The target is a helix-turn-helix DNA binding domain protein from Julieunavirus.

Target sequence: MSPREEVGLPKYPDVEVELLGQDGNGFGIVAKVQRALRQAGVPAAEVTAYVNEATDGDYDNLLAVTGQWITIR

Starting antibody Fv, with heavy (HC) and light (LC) chains each numbered sequentially: VH: QVQLQESGPGLVKPSQTLSLSCTVSGGSDSDSLYISSWIRQYPGKGLEWIGYISYKGYTNYNPSLKSRITISQHTSENQFSLKLNSVTVADTAVYYCARFVYDVDTATYNTIWGQGTMVTVSS VL: QSVLTQPPSASGSPGQSVTISCTGTSSDVGRLSSVSWYQHHPGKAPKLIISEDDIRQSGVPDRFSGSKSGNTASLTVSGLQAEDEAEYYCSSYLRGNRQVFGGGTKLTVL

Every structure and every change in binding described here is a computed prediction, not a measurement.

Is the predicted effect of HC Tyr58Leu on affinity positive, negative, or null? Strongly negative. In the starting design, this CDR-H2 tyrosine hydrogen-bonds to target Asp56 and lies against both Asp56 and Gly57 in a loop. With leucine, the binder cannot be placed reliably. Leucine has neither a flat ring nor a polar tip, and either could matter. The starting design remains the reference, the best so far, on which each new variant is built.

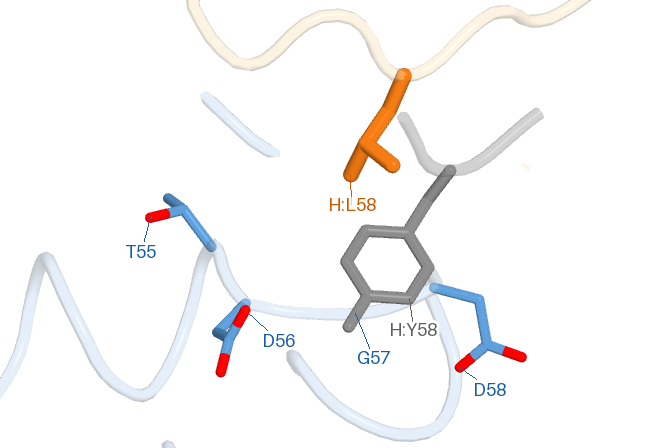
HC Tyr58Leu beside target Thr55, Asp56, Gly57 and Asp58, with the old side chain gray, the new one orange and the target's residues blue. In every panel, a dashed line is a polar contact in that particular model; the text counts only contacts that most of the models share.

How does modelled binding shift, if at all, with HC Leu33Tyr? It shifts upward. The CDR-H1 leucine only grazes target Val51 and Thr55. Tyrosine rests against Val51 and Asn52 and hydrogen-bonds to the latter, while HC Tyr55 settles against target Thr55. The longer side chain seems to suit a helix face with both nonpolar and polar groups. This variant becomes the reference.

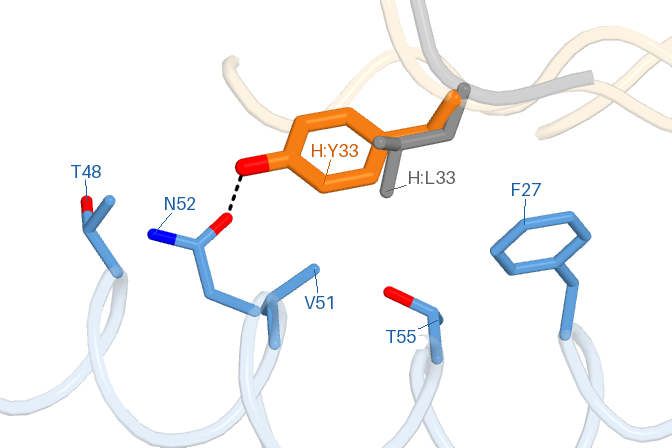
HC Leu33Tyr with target Val51, Asn52 and Thr55.

What would you predict HC Ala107Trp does to target engagement? Probably much weaker engagement. The small CDR-H3 alanine sits against target Gln34, and its backbone bonds to Arg35. Tryptophan keeps that bond and reaches target Arg35, Arg38 and Gln39, but the binder moves. HC Tyr33 loses target Asn52, and HC Tyr102 loses target Phe27. The bulky ring apparently makes room for itself at the expense of other contacts, and the edit is dropped.

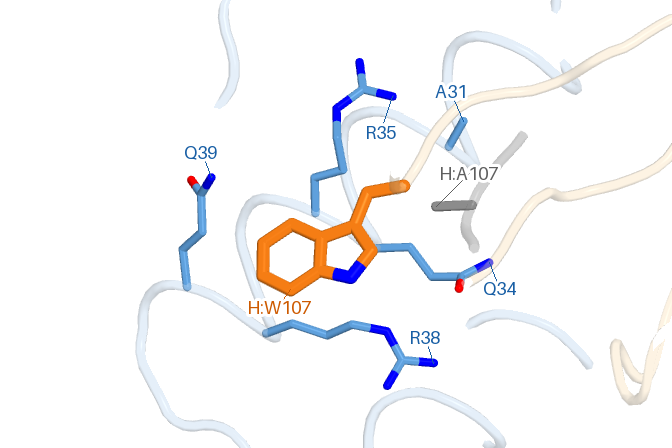
HC Ala107Trp with target Gln34, Arg35, Arg38 and Gln39.

Where does HC Tyr109Trp belong: stronger binder, weaker binder, or no change? It is predicted to be a much weaker binder. This CDR-H3 tyrosine hydrogen-bonds to target Asn25, and with tryptophan no dependable arrangement of the complex emerges. Tryptophan is wider and carries its hydrogen-bond donor in a different place, so it may fit this loop poorly. Tyrosine stays.

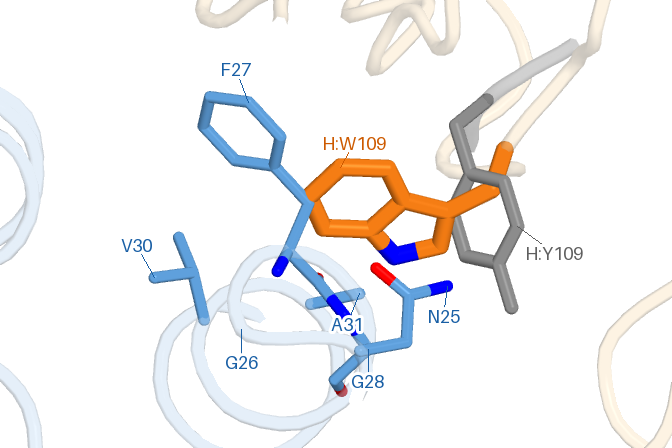
HC Tyr109Trp, overlaid on the earlier design's pose, near target Asn25, Gly26 and Phe27.

Is the computed effect of HC Lys56Glu with LC Glu52His positive, negative, or null? Strongly negative. In the reference, the CDR-H2 lysine lies against target Asp56, and the CDR-L2 glutamate forms a salt bridge with target Arg35. The variant has no trustworthy binding geometry. One edit puts like charges together and the other removes a charge pair, so either could be responsible. Neither is kept.

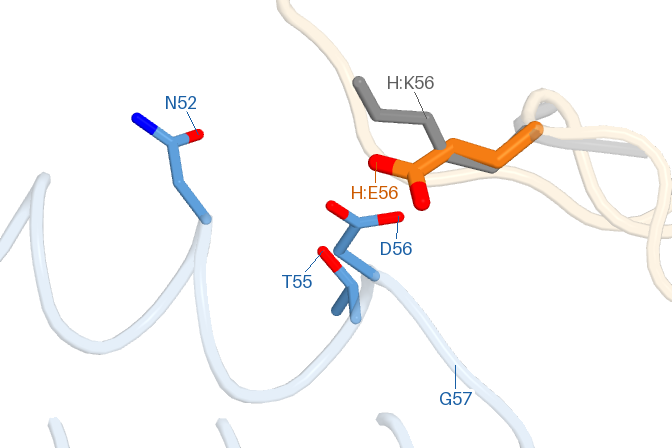
HC Lys56Glu, overlaid on the earlier design's pose, near target Asn52, Thr55 and Asp56.

Can you tell how predicted binding moves with HC Tyr58Met? It moves downward. Methionine still touches target Gly57 but gives up both the hydrogen bond and the close fit with Asp56. Its flexible chain may adapt better than branched leucine, yet it covers only part of what the ring did. The reference is unchanged.

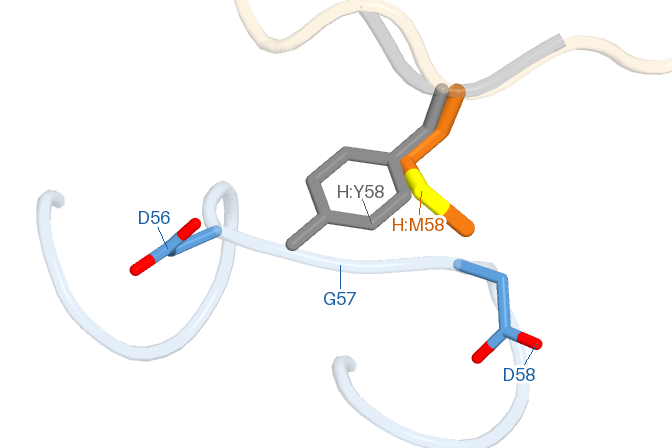
HC Tyr58Met with target Asp56, Gly57 and Asp58.

Predict the consequence of HC Tyr102Asp for target engagement. Probably weaker engagement. The CDR-H3 tyrosine spans target Phe27, Val30 and Ala31 and hydrogen-bonds to Gln34, whereas aspartate reaches only Ala31. As the binder resettles, HC Tyr33 trades target Asn52 for Phe27 and Val30, and HC Val104 loses its backbone bond to target Gln34. A short, charged side chain looks ill suited to this largely nonpolar surface, and it is not kept.

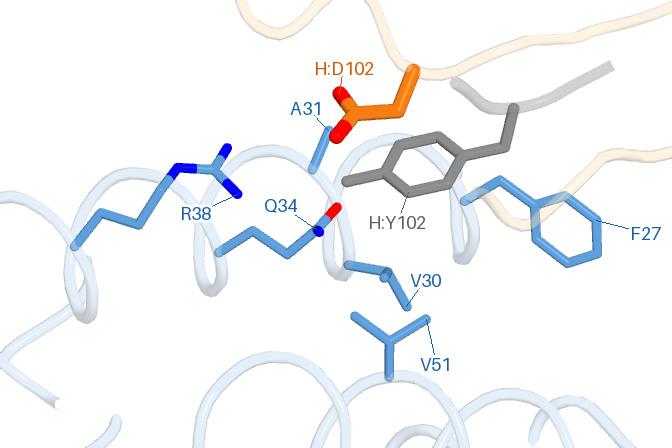
HC Tyr102Asp with target Phe27, Val30, Ala31 and Gln34.

Would you sort HC Tyr34Val as a stronger binder, a weaker binder, or no change? A much weaker binder, by prediction. This CDR-H1 tyrosine only brushes target Phe27. Valine meets target Val51 and Thr55, but in a displaced complex where HC Tyr33 loses its hold on target Val51 and Asn52. New contacts from HC Tyr52 and LC Asn97 to target Phe27 do not appear to compensate. Tyrosine may help shape the binder's loop, and it is retained.

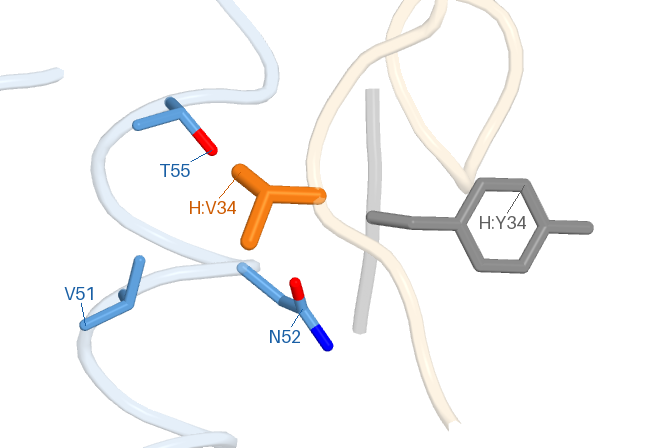
HC Tyr34Val near target Val51, Asn52 and Thr55, with the old binder overlaid on the new pose.

Is the expected effect of HC Tyr33His on affinity positive, negative, or null? Strongly negative. The tyrosine contacts target Val51 and hydrogen-bonds to Asn52, while the histidine variant finds no convincing placement. The smaller, more polar ring may be a poor partner for the nonpolar part of this patch. The edit is set aside.

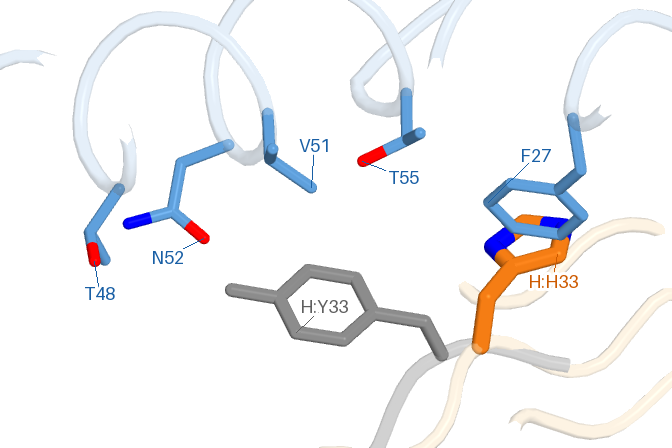
HC Tyr33His, overlaid on the earlier design's pose, near target Val51, Asn52 and Thr55.

Which way, if any, does computed binding shift with HC Asp105Tyr? It shifts upward. Both residues bond to target Arg38 through the CDR-H3 backbone, so the direct contact is the same. Elsewhere, LC Ser33 gains a hydrogen bond to the backbone of target Gly24. The contacts do not really explain the gain, though it suggests that no negative charge is needed here despite the nearby arginine. This variant is the new reference.

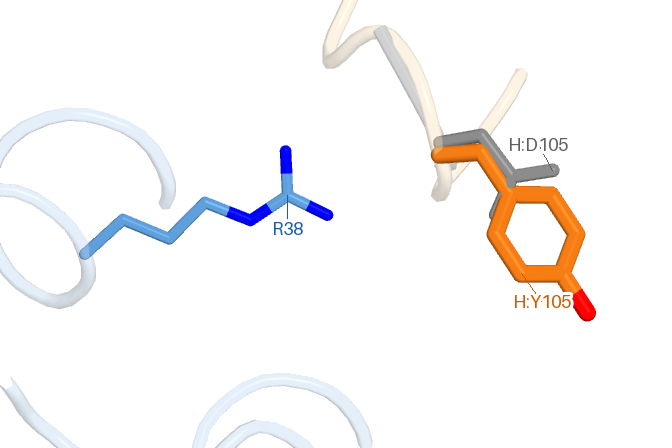
HC Asp105Tyr with target Arg38.

What consequence do you predict for engagement with HC Tyr58Asn? Probably much weaker engagement. Asparagine hydrogen-bonds to the backbone of target Thr55 but leaves Asp56 and Gly57, even as HC Tyr33 adds contacts with target Phe27 and Thr55. Together with leucine and methionine, this suggests that neither polarity nor hydrophobicity alone replaces a ring over this loop. Tyrosine stays.

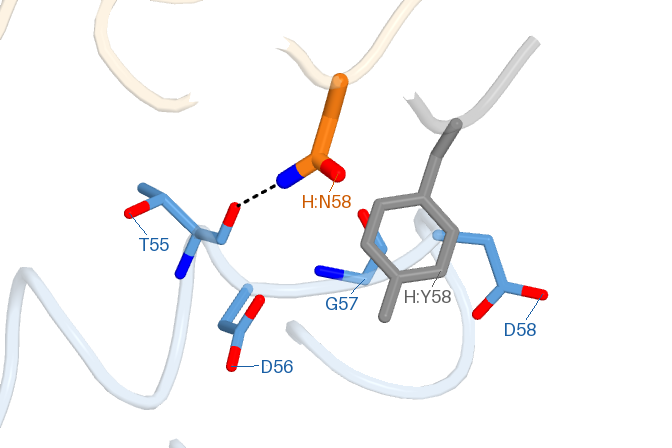
HC Tyr58Asn with target Thr55, Asp56 and Gly57.

Sort LC Gly96Asp into one of three bins: stronger binder, weaker binder, or no change. It is modelled as a much weaker binder. The CDR-L3 glycine lies just at the edge of target Tyr59. Aspartate makes no lasting contact with the target, and the binder docks in a different way. The added charge or the loss of glycine's backbone freedom could be the cause. The edit is discarded.

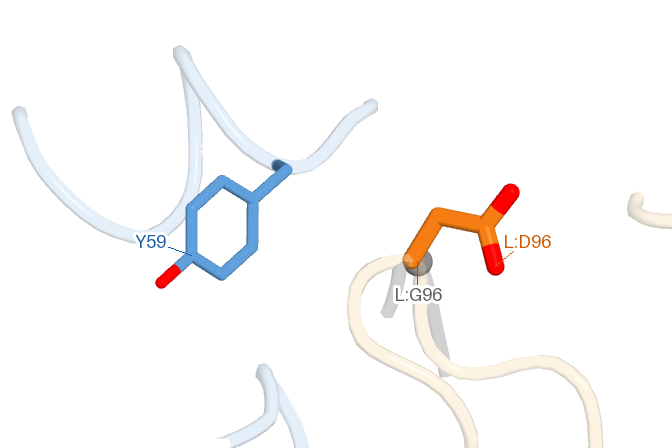
LC Gly96Asp near target Tyr59, with the old binder overlaid on the new pose.

Is the predicted effect of LC Gly96Leu positive, negative, or null? Negative. Leucine does press against target Tyr59, but LC Ser33 loses its hydrogen bonds to target Asp23 and the Gly24 backbone, and now merely rests against Asp23. Since a charged and a nonpolar replacement both do worse, this loop may depend on glycine's small size or flexibility. Glycine is kept.

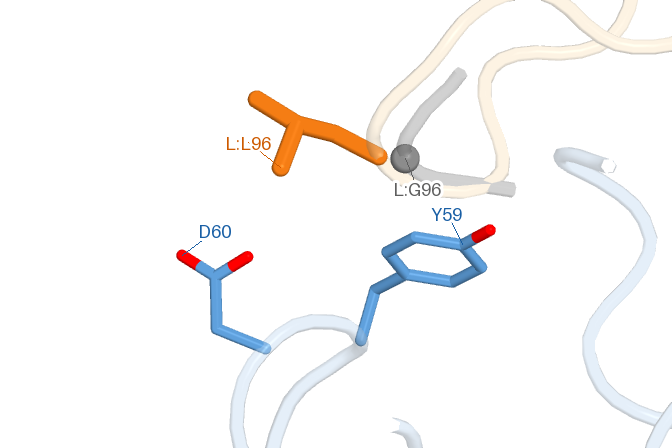
LC Gly96Leu with target Tyr59 and Asp60.

How does modelled binding shift, if at all, with HC Phe100Leu plus HC Tyr105Ile? It shifts sharply downward. Leucine contacts target Phe27 as the CDR-H3 phenylalanine did, but isoleucine loses the backbone bond to target Arg38. The binder also slips, pulling HC Tyr33 from target Asn52 and HC Tyr102 from target Phe27. A smaller partner for Phe27 or a branched residue that alters the loop could each explain this. Both edits are dropped.

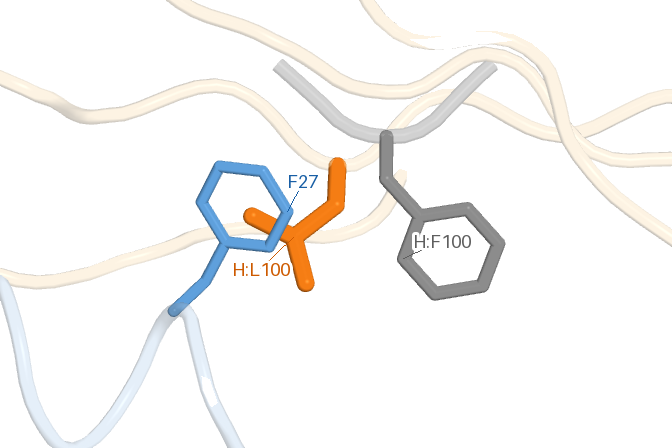
HC Phe100Leu with target Phe27.

Predict what HC Tyr102His with LC Tyr93Trp means for target engagement. Probably much weaker engagement. In the reference, HC Tyr102 covers target Phe27, Val30, Ala31 and Val51 and bonds to Gln34, while LC Tyr93 in CDR-L3 lies along target Gly24 and Asn25. The variant cannot be positioned with any certainty. Histidine offers less nonpolar surface and tryptophan may crowd the target's loop, but their effects cannot be separated. The reference stands.

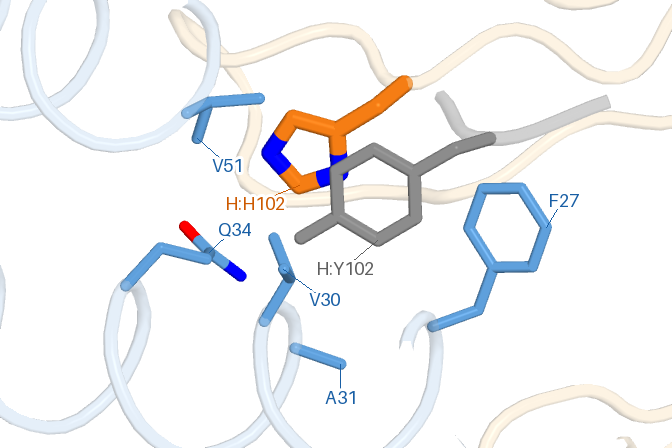
HC Tyr102His with target Phe27, Val30, Ala31, Gln34 and Val51.

Which bin suits HC Tyr102Met with LC Arg95Tyr: stronger binder, weaker binder, or no change? Weaker binder is the prediction. Methionine keeps target Val30 and Ala31 but gives up Phe27, Val51 and the Gln34 bond. In CDR-L3, where arginine had no consistent partner, tyrosine meets target Tyr59 and bonds to Asp60. Smaller gains elsewhere come with HC Tyr105 losing target Arg38 and HC Tyr109 losing target Phe27. The losses seem to dominate, though neither edit is tested alone, and neither is kept.

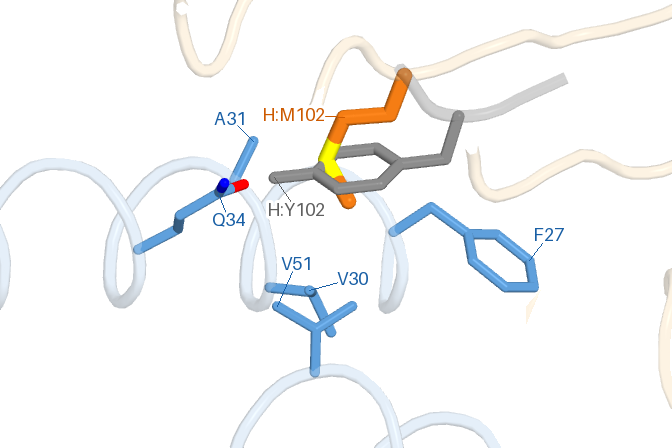
HC Tyr102Met with target Phe27, Val30, Ala31, Gln34 and Val51.

Is the computed effect of HC Ile35Tyr with HC Val104Ile on affinity positive, negative, or null? Positive. In CDR-H1, tyrosine takes over isoleucine's contact with target Phe27. In CDR-H3, isoleucine preserves valine's backbone bonds to target Gln34 and Arg38, and its extra carbon brings it against Thr48 and Val51. Fuller nonpolar contact plausibly outweighs the loss of the LC Ser33 bonds to target Asp23 and Gly24, but the credit belongs to the pair. Both edits enter the reference.

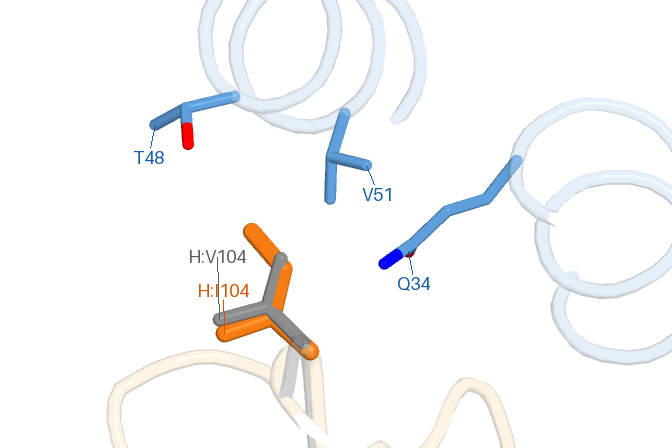
HC Val104Ile with target Gln34, Thr48 and Val51.

Can you tell how predicted binding shifts, if at all, with HC Tyr33Pro plus HC Tyr58His? It stays about the same. Proline gives up target Asn52 but nestles against Phe27, Val51 and Thr55. Histidine keeps target Gly57 and loses Asp56, while LC Ser33 regains its bond to target Asp23. Proline's nonpolar contacts and histidine's flat ring may be adequate substitutes, or one edit may offset the other. With no clear gain, the reference is retained.

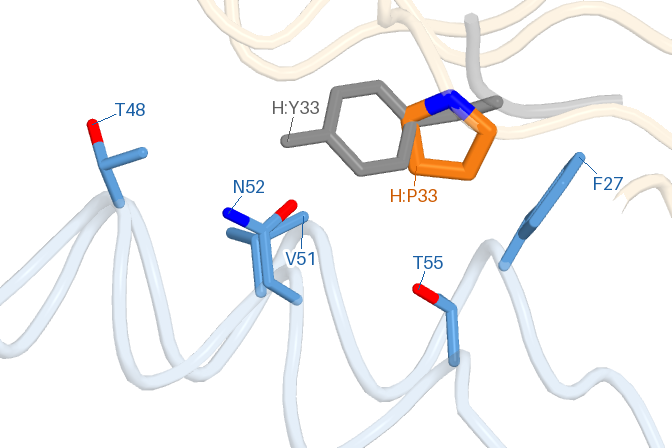
HC Tyr33Pro with target Phe27, Val51, Asn52 and Thr55.

The best design overall carries HC Leu33Tyr, Ile35Tyr, Val104Ile and Asp105Tyr. It has a confidently modelled interface and is predicted to bind far better than the starting design.

Final sequence: VH: QVQLQESGPGLVKPSQTLSLSCTVSGGSDSDSYYYSSWIRQYPGKGLEWIGYISYKGYTNYNPSLKSRITISQHTSENQFSLKLNSVTVADTAVYYCARFVYDIYTATYNTIWGQGTMVTVSS VL: QSVLTQPPSASGSPGQSVTISCTGTSSDVGRLSSVSWYQHHPGKAPKLIISEDDIRQSGVPDRFSGSKSGNTASLTVSGLQAEDEAEYYCSSYLRGNRQVFGGGTKLTVL

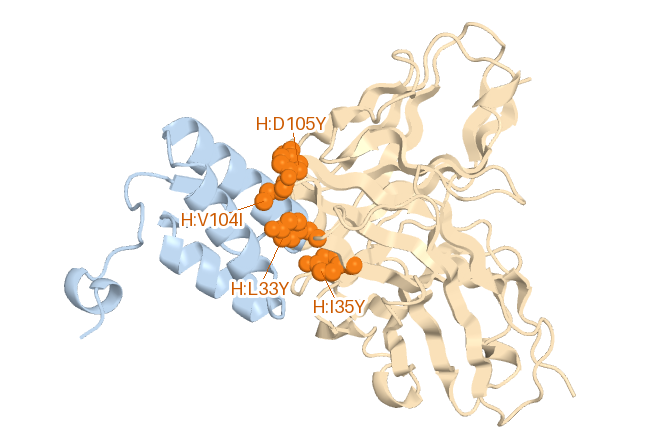
The whole final complex, with the target pale blue, the binder pale orange and the side chains that differ from the start as orange spheres.

For this target, the predictions favor aromatic and nonpolar side chains over the helical surface formed by its Phe27, Val30, Ala31 and Val51. In the best design, HC Tyr35, Phe100, Tyr102 and Tyr109 surround target Phe27, and HC Ile104 reaches target Thr48 and Val51. They also favor tyrosines where a ring can make contact and a hydroxyl can find a partner: HC Tyr33 at target Asn52, HC Tyr58 at target Asp56, HC Tyr102 at target Gln34 and HC Tyr109 at target Asn25. The Asn52 and Asp56 bonds may be negotiable, since the variant with HC Pro33 and His58 holds level without them.

Target Gln34, Arg35 and Arg38 are held largely by the CDR-H3 backbone, where the predictions favor a small residue at HC 107 and tyrosine over aspartate at HC 105. The target loop around Gly24 and Asn25 is met by LC Ser34, Glu52, Tyr93 and Asn97, and the nearby LC 96 does best as glycine.

The predictions argue against tryptophan at HC 107 or 109, aspartate at HC 102, histidine at HC 33, valine at HC 34 and the non-aromatic residues tried at HC 58. More broadly, they favor new contacts that leave the binder seated as it was, because variants that moved it fared worse even when they touched new target residues.